# Redesigning a minibinder against a bacterial ribonuclease P protein

The target is the ribonuclease P protein component from a Thermotogaceae bacterium, a protein that assists the enzyme's RNA in processing precursor tRNA. The binder is a 67-residue minibinder.

Target sequence: MKKHAFPKTQRLSKDSEFVQVLRRGKSIETPYFVLLYLENPYGNDRIGISVKKKFGNAVKRNRLKRWVREVFRTRGRRGKETGGAHFDMIILPRKKLSSRFEEMTFGEIAKPILECFEKVDRIARARDDAAHPILSE

Starting binder sequence: DEEAEFFRDLLRRFLSSRGDEEEADNILDYALDEFARRRSNPRARAIFRIFLEAAYLMGDKFWDPEQ

This is the structural model for those sequences.
């Protein structure tokens, strides 16, 4: 069986859920991304991707989203094995990425995307994320 | 608190600029970069989140509608 889809259970699909991550989540900052995360009780990580229209044309925006989902989906199989807390996440590209994105390959952008997810996975394994993310915020 | 006041001022300017999408876009980019660069305290981070919620509420006029 081929795995081609980004499962609906891995997407933030409701405005209220998205707003909760924005209001109450903790943040991870990297040169290309801001990632917000909030613990969820659902047994799996979920991701929303927020891209401003001014990031680029529709082709560029769709490419970024596809690449983020591909990295997330690949990490998603590993994520079942973390054994820790799970998170609703929102990833936002920074302006630095938009100015360089056209010149980057998937391999070049996959590393900073994965870095965001690996930081969250480390927190999930610690199993005390609710107390620690508030303090580190 | 200097960092908190900085982001509060950016939020105020962003809210005033929602009728001018180019200005709002520039303010959001600036705020994201400053937030990522600064060692922000929890109060400044809380105000930044209010900023992000305000930006989210601009909806499809500002954001790509696909998650």
């Amino acid at each position: 069986m081929k795995k081609h889809a980004f499962p609906k259970t891995q997407r933030l699909s409701k405005d209220s859920e998205f707003v909760q991550v924005l209001r109450r989540g903790k943040s991870i900052e990297t040169p290309y991304f801001v990632l917000l995360y909030l613990e969820n009780p659902y047994g799996n990580d979920r991701i929303g991707i927020s891209v401003k229209k001014k990031f680029g044309n529709a082709v560029k925006r769709n490419r970024l989203k596809r690449w983020v989902r591909e990295v997330f989906r690949t990490r998603g199989r590993r994520g079942k094995e973390t054994g820790g807390a799970h998170f609703d996440m929102i990833i936002l590209p920074r302006k630095k990425l938009s100015s360089r994105f056209e010149e980057m390959t998937f391999g070049e952008i996959a590393k900073p995307i994965l870095e965001c997810f690996e930081k969250v996975d480390r927190i999930a394994r610690a199993r005390d994320d609710a107390a620690h993310p508030i303090l580190s915020e | 608190d200097e960092e908190a006041e900085f982001f509060r001022d950016l939020l105020r300017r962003f809210l005033s600029s929602r009728g001018d999408e180019e200005e709002a876009d520039n303010i959001l980019d600036y705020a994201l970069d400053e937030f990522a660069r600064r060692r922000s305290n929890p109060r400044a981070r809380a105000i930044f989140r209010i900023f992000l919620e305000a930006a989210y509420l601009m909806g499809d006029k500002f954001w790509d509608p696909e998650q």

The structures and outcomes here are computed, presumably sensible guesses from a structure prediction model, and nothing was measured.

The target site was rich in positive charge, with Arg23, Lys52, Lys53, Lys54, Arg94 and Lys95 all within it. Beside these lay a greasy patch formed by the target's Phe18, Val19 and Leu22. In the starting model, binder helix 2 set Asp25, Asp29 and Asp33 against the basic residues. Helix 3 placed Tyr56 on the greasy patch, and the C-terminal loop laid Trp63 along target residues 50 to 52 and Leu92.

## p.Arg49Asn/p.Phe62Pro

The first candidate changed two binder positions. Arg49, on helix 3, hydrogen-bonded to the backbone of target Gly25. Phe62, in the loop, packed against Lys52 and paired backbone to backbone with Lys53.

This candidate was a poorer predicted binder, so the start remained the best design so far. Asn49 bonded to the backbone of Leu22, Arg23 and Gly25, but Pro62 had no steady target contact, and the whole pose shifted. The lost loop contacts may have contributed, though the paired edits cannot be separated.

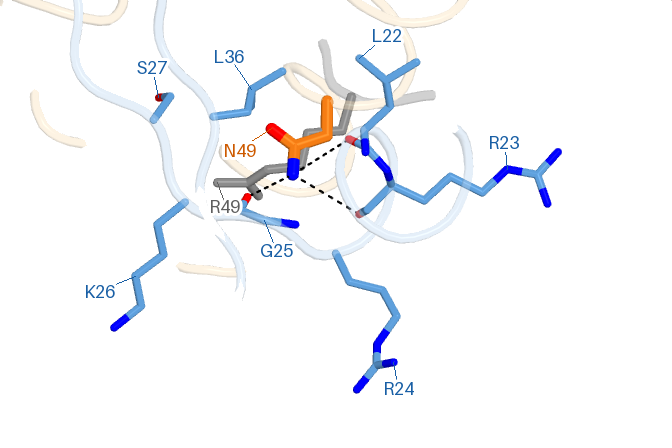
Close-up of p.Arg49Asn near target Leu22, Arg23, Arg24 and Gly25, with the old side chain gray, the new one orange and target residues blue. Each close-up shows one of several predicted models, with close polar atoms joined by dashes; only those that persist from model to model count as bonds in the text.

## p.Pro65Phe

Pro65 sat in the binder's C-terminal loop, making only marginal contact with target Lys53. The edit put a large aromatic ring there.

Predicted affinity was lower, and the edit was not kept. Phe65 did pack on target Phe18 and Ser50, but the neighboring backbone bonds from Glu66 to Lys65 and from Gln67 to Arg69 disappeared. The bulkier ring probably disturbed the loop's fit.

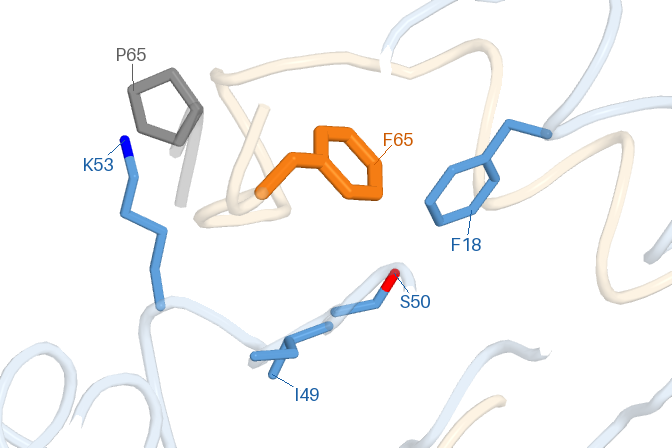
Close-up of p.Pro65Phe, with target Phe18, Ile49, Ser50 and Lys53.

## p.Arg49Lys/p.Phe62Asn

This candidate returned to positions 49 and 62 of the starting design, where Arg49 held the backbone of Gly25 and Phe62 packed on Lys52 and paired with Lys53.

It is expected to be a much weaker binder, and the best design so far stood. The model did not settle on a trustworthy placement, so there are no new contacts to interpret. Nor can the loss be assigned to either edit.

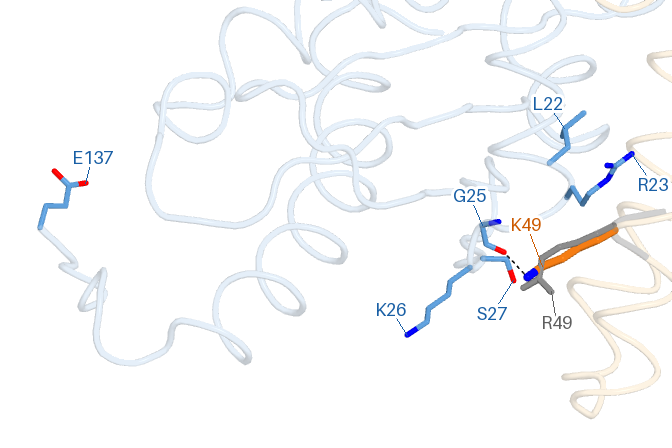
Close-up of p.Arg49Lys, with target Leu22, Arg23, Gly25, Lys26 and Ser27 among the residues drawn.

## p.Asp29Tyr/p.Tyr56Leu

Asp29, on helix 2, formed a salt bridge with target Lys52 and packed on Lys95. Tyr56, on helix 3, hydrogen-bonded to Asp15 and packed on Asp15, Phe18, Val19 and Leu22.

Predicted affinity was far lower, and neither edit was carried forward. Again the model gave no reliable pose. The pair removed both a negative charge facing lysines and a ring with a polar hydroxyl, a plausible but unproven cause.

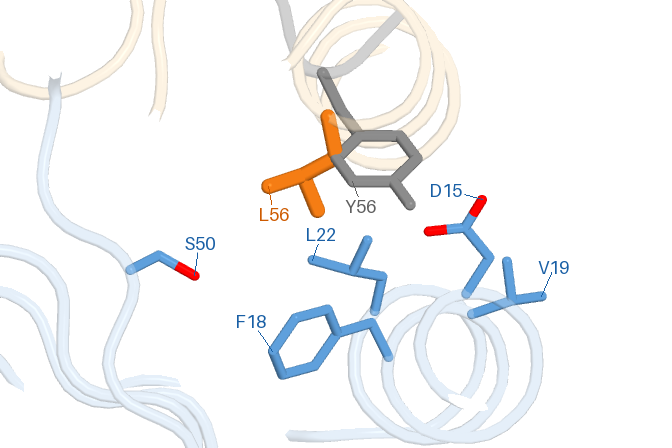
Close-up of p.Tyr56Leu, with target Asp15, Phe18, Val19, Leu22 and Ser50.

## p.Asp29Lys/p.Pro65Gln

Here Asp29, the partner of target Lys52, became a lysine, while Pro65, with its slight contact to Lys53, became a glutamine.

The result was a much poorer predicted binder, and the best design so far was unchanged. No confident interface emerged. Placing a positive charge near Lys52 and Lys95 would be expected to cause repulsion, although the glutamine may also have played a part.

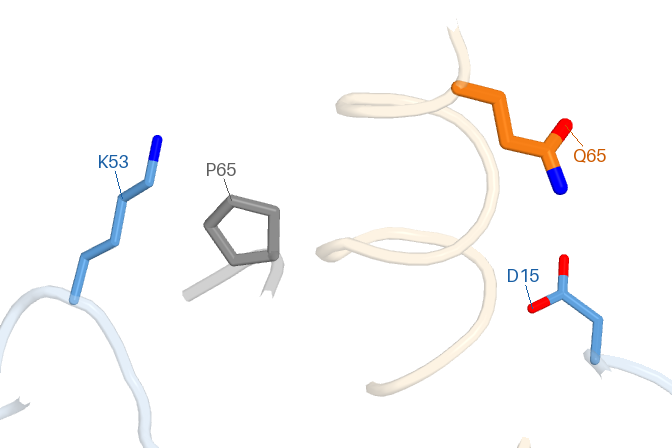
Close-up of p.Pro65Gln, with the variant laid onto the earlier design's pose and target Asp15 and Lys53 drawn.

## p.Leu32Glu/p.Glu53Leu

Leu32, on helix 2, lightly touched target Val34 and Arg94. Glu53, on helix 3, packed on Val19 and Arg23 and formed a salt bridge with Arg23. One edit added an acid while the other removed one.

The candidate is expected to be a far weaker binder, and it was set aside. With no dependable pose, the contacts offer no explanation, and the two changes remain entangled.

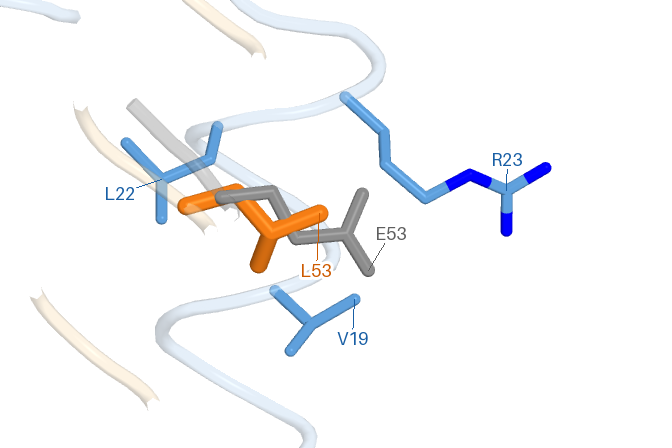
Close-up of p.Glu53Leu, with target Val19, Leu22 and Arg23.

## p.Trp63Phe

Trp63 packed on target Ser50, Val51, Lys52 and Leu92. The edit kept an aromatic side chain but made it smaller.

It was a poorer predicted binder, so Trp63 stayed. Phe63 still packed on Ser50 and Lys52 but lost Val51 and Leu92. In this pose, the smaller ring probably covered too little of the surface.

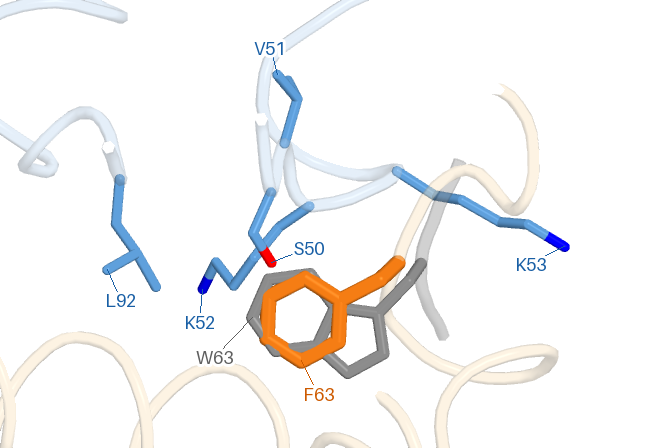
Close-up of p.Trp63Phe, with target Ser50, Val51, Lys52, Lys53 and Leu92.

## p.Asp60Gln

Asp60, at the start of the loop, made a backbone hydrogen bond to target Lys53. The edit exchanged its charged side chain for a neutral one.

Predicted affinity fell, and aspartate was retained. Gln60 kept the same backbone bond, so the contacts do not account for the drop.

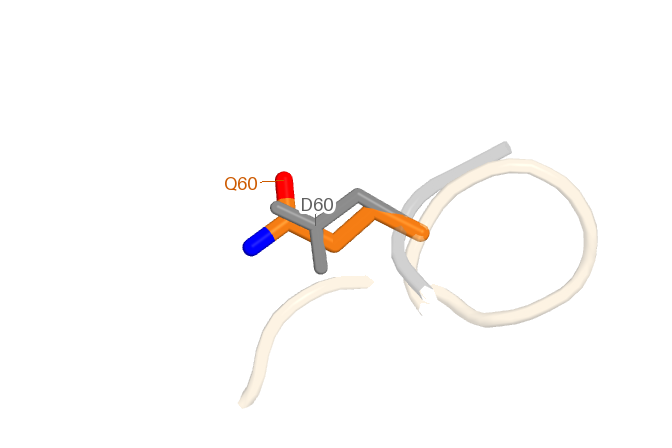
Close-up of p.Asp60Gln, where no target residue is close enough to be drawn.

## p.Glu53Val/p.Lys61Leu

Glu53 still packed on target Val19 and Arg23, with its salt bridge to Arg23. Lys61, in the loop, made only slight contact with Lys53. Both became greasy residues.

This candidate is expected to be a stronger binder, and it became the best design so far. Val53 packed on Leu22 and Arg23, while Leu61 reached Val51 and Leu92. Added greasy contact is a likely reason, but the pose also shifted and the edits were never tested apart.

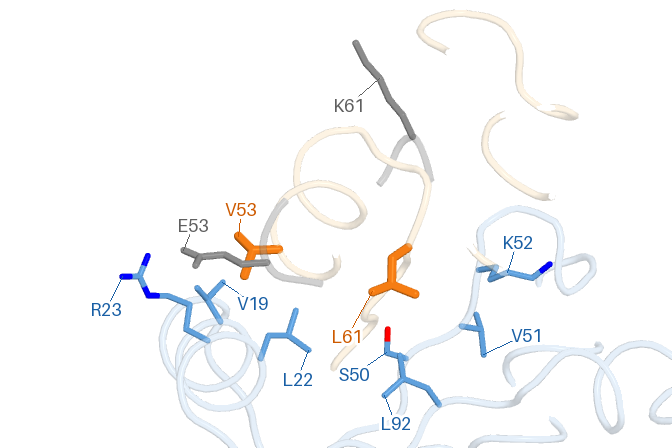
Close-up of p.Glu53Val/p.Lys61Leu, with target Val19, Leu22, Arg23, Val51 and Leu92 among the residues drawn.

## p.Trp63Phe, in the new pose

In the shifted pose, Trp63 packed on target Leu12, Ser13, Lys14, Asp15 and Phe18, and hydrogen-bonded to Asp15. The same edit was tried again in these new surroundings.

Predicted affinity was about level this time, and the best design so far kept its tryptophan. Phe63 lost the bond to Asp15 but still packed on Leu12, Ser13, Asp15 and Phe18, and it added Gly48 and Ile90. Those aromatic contacts may have offset the lost bond.

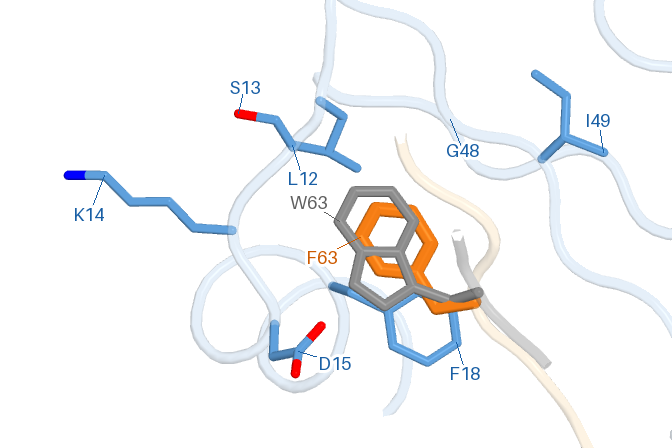
Close-up of p.Trp63Phe in the shifted pose, with target Leu12, Ser13, Asp15, Phe18 and Gly48 among the residues drawn.

## p.Ala36Gly

Ala36, on helix 2, packed on target Glu29 and Arg94. Glycine removed its small side chain.

The candidate was a poorer predicted binder and was not adopted. Gly36 made a backbone hydrogen bond to Glu29, but the packing was gone. Glycine also tends to loosen helices, which may have added to the cost.

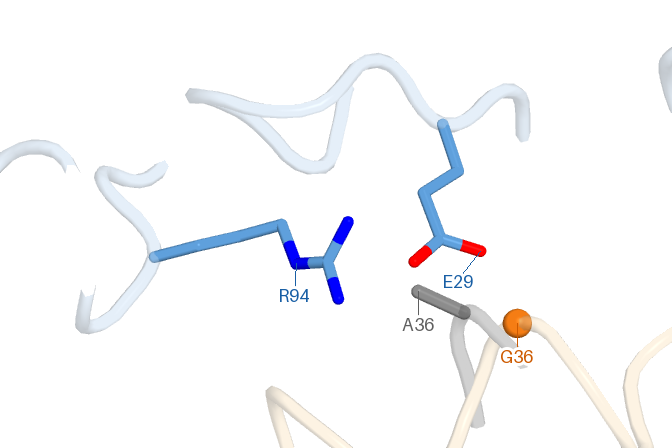
Close-up of p.Ala36Gly, with target Glu29 and Arg94.

## p.Ala36Val

The same alanine, still packed on Glu29 and Arg94, was next made larger.

This too is expected to be a weaker binder, so alanine remained. Val36 kept both contacts, while Arg49 lost its bond to the backbone of Arg23. The extra bulk may have fitted poorly between the helix and the target.

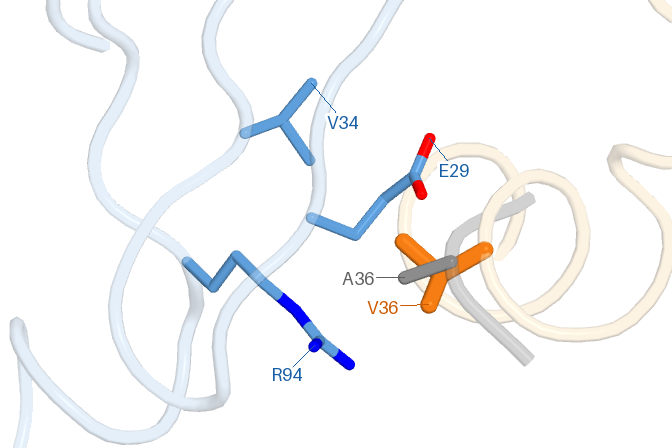
Close-up of p.Ala36Val, with target Glu29, Val34 and Arg94.

## p.Phe35Asn/p.Glu66Phe

Phe35, on helix 2, packed on target Ser27 and Glu29. Glu66, near the C-terminus, only grazed Arg69.

Predicted affinity was essentially unchanged, and the best design so far was kept. Asn35 hydrogen-bonded to Ser27 and Glu29, while Phe66 spread over Phe6, Arg11, Ile47, Gly48, Ile49, Lys65 and Arg69. Contacts elsewhere were both gained and lost, so a gain from one edit could have hidden a cost from the other.

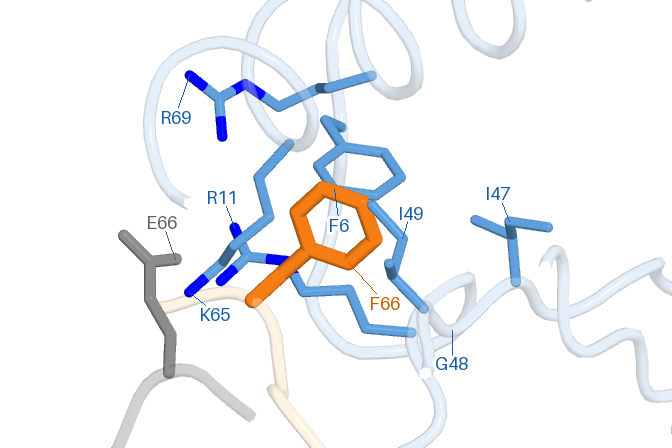
Close-up of p.Glu66Phe, with target Phe6, Arg11, Ile47, Ile49 and Arg69 among the residues drawn.

## p.Arg49Asn

Arg49 now packed on target Leu22, Arg23 and Arg24, and bonded to the backbone of Arg23 and Gly25. This time asparagine was tried alone.

It was a better predicted binder and became the best design so far. Asn49 bonded to the backbone of Leu22, Arg23 and Gly25 and packed on Leu22 and Arg23. Removing a positive charge beside two target arginines, while keeping a polar side chain, probably helped.

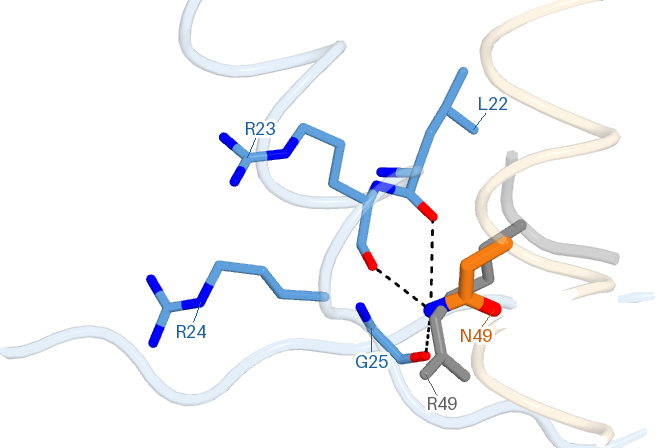
Close-up of p.Arg49Asn in the newer design, with target Leu22, Arg23, Arg24 and Gly25.

## p.Glu21Tyr/p.Tyr56Ala

Glu21, on helix 2, packed on target Lys53 and formed a salt bridge with it. Tyr56 packed on Phe18, Val19 and Leu22.

Predicted affinity was far lower, and both original residues stayed. Tyr21 packed on Lys54, Ala56 made only a backbone bond to Ser50, and the pose shifted. Losing the large ring from the greasy patch is a reasonable suspect, but the loss of Glu21's charge came with it.

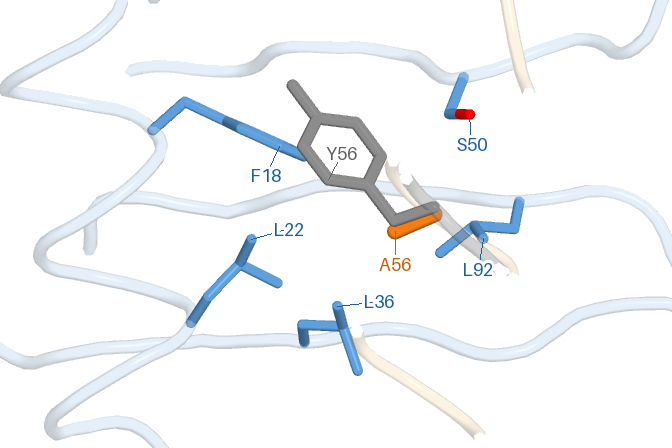
Close-up of p.Tyr56Ala, with the old binder laid onto the new pose and target Phe18, Leu22, Leu36, Ser50 and Leu92 drawn.

## p.Phe62Pro

Phe62 now packed on target Lys53 and Arg61, with backbone bonds to Ser50 and Val51. Proline was tried here by itself.

The candidate is expected to be a stronger binder, and it became the best design so far. Pro62 kept a backbone bond to Ser50 and packed on Val51 and Lys52, while Pro65 gained a backbone bond to Arg11. Proline's rigidity may have suited the loop in this pose, even though Glu21 lost its contacts with Lys53.

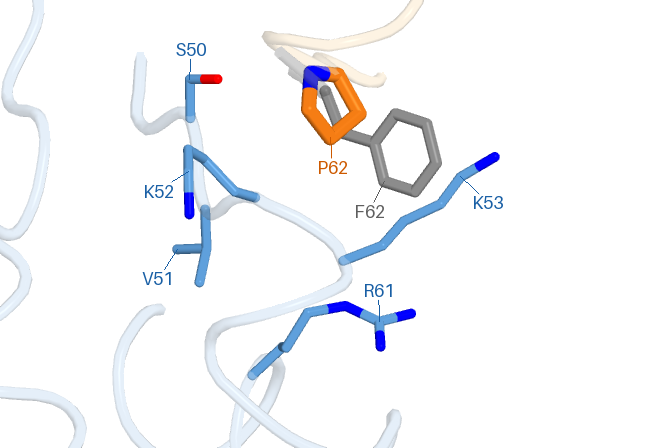
Close-up of p.Phe62Pro, with target Ser50, Val51, Lys52, Lys53 and Arg61.

## The final design

The best design overall carried p.Arg49Asn/p.Glu53Val/p.Lys61Leu/p.Phe62Pro. It is expected to be a much stronger binder than the start, with a confidently modelled interface.

Final binder sequence: DEEAEFFRDLLRRFLSSRGDEEEADNILDYALDEFARRRSNPRARAIFNIFLVAAYLMGDLPWDPEQ

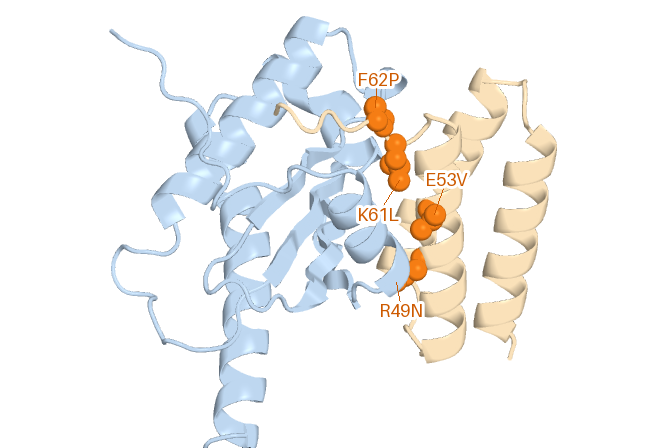
The whole final complex, with the target pale blue, the binder pale orange and the side chains that differ from the start as orange spheres.

## What this target wants from a binder

The predictions favor acids on helix 2 facing the target's basic residues. In the final model, Asp25 and Asp29 met Lys52, and Asp33 met Arg94. Both candidates that replaced Asp29 fared far worse, though each carried a second edit.

On helix 3, they favor a large aromatic residue with a hydroxyl at 56, where Tyr56 reached Asp15 and the greasy patch of Phe18, Val19 and Leu22. Leucine and alanine there both accompanied large losses, again in pairs. Position 49 suits a short polar side chain that can bond to the target's backbone, as asparagine did alone in the later pose. Valine at 53 worked alongside Leu61, whereas leucine at 53 failed alongside Glu32, so greasiness at 53 is not a rule by itself.

Position 36 favors alanine: both glycine and valine were worse. In the loop, an aromatic residue belongs at 63, with tryptophan the safer choice, and proline is favored at 65 over phenylalanine. Proline at 62 helped only in the later pose, so its value seems to depend on context.

What to avoid, on these predictions, is positive charge facing the target's lysines and arginines, bulk where helix 2 sits close, and the loss of Tyr56's ring.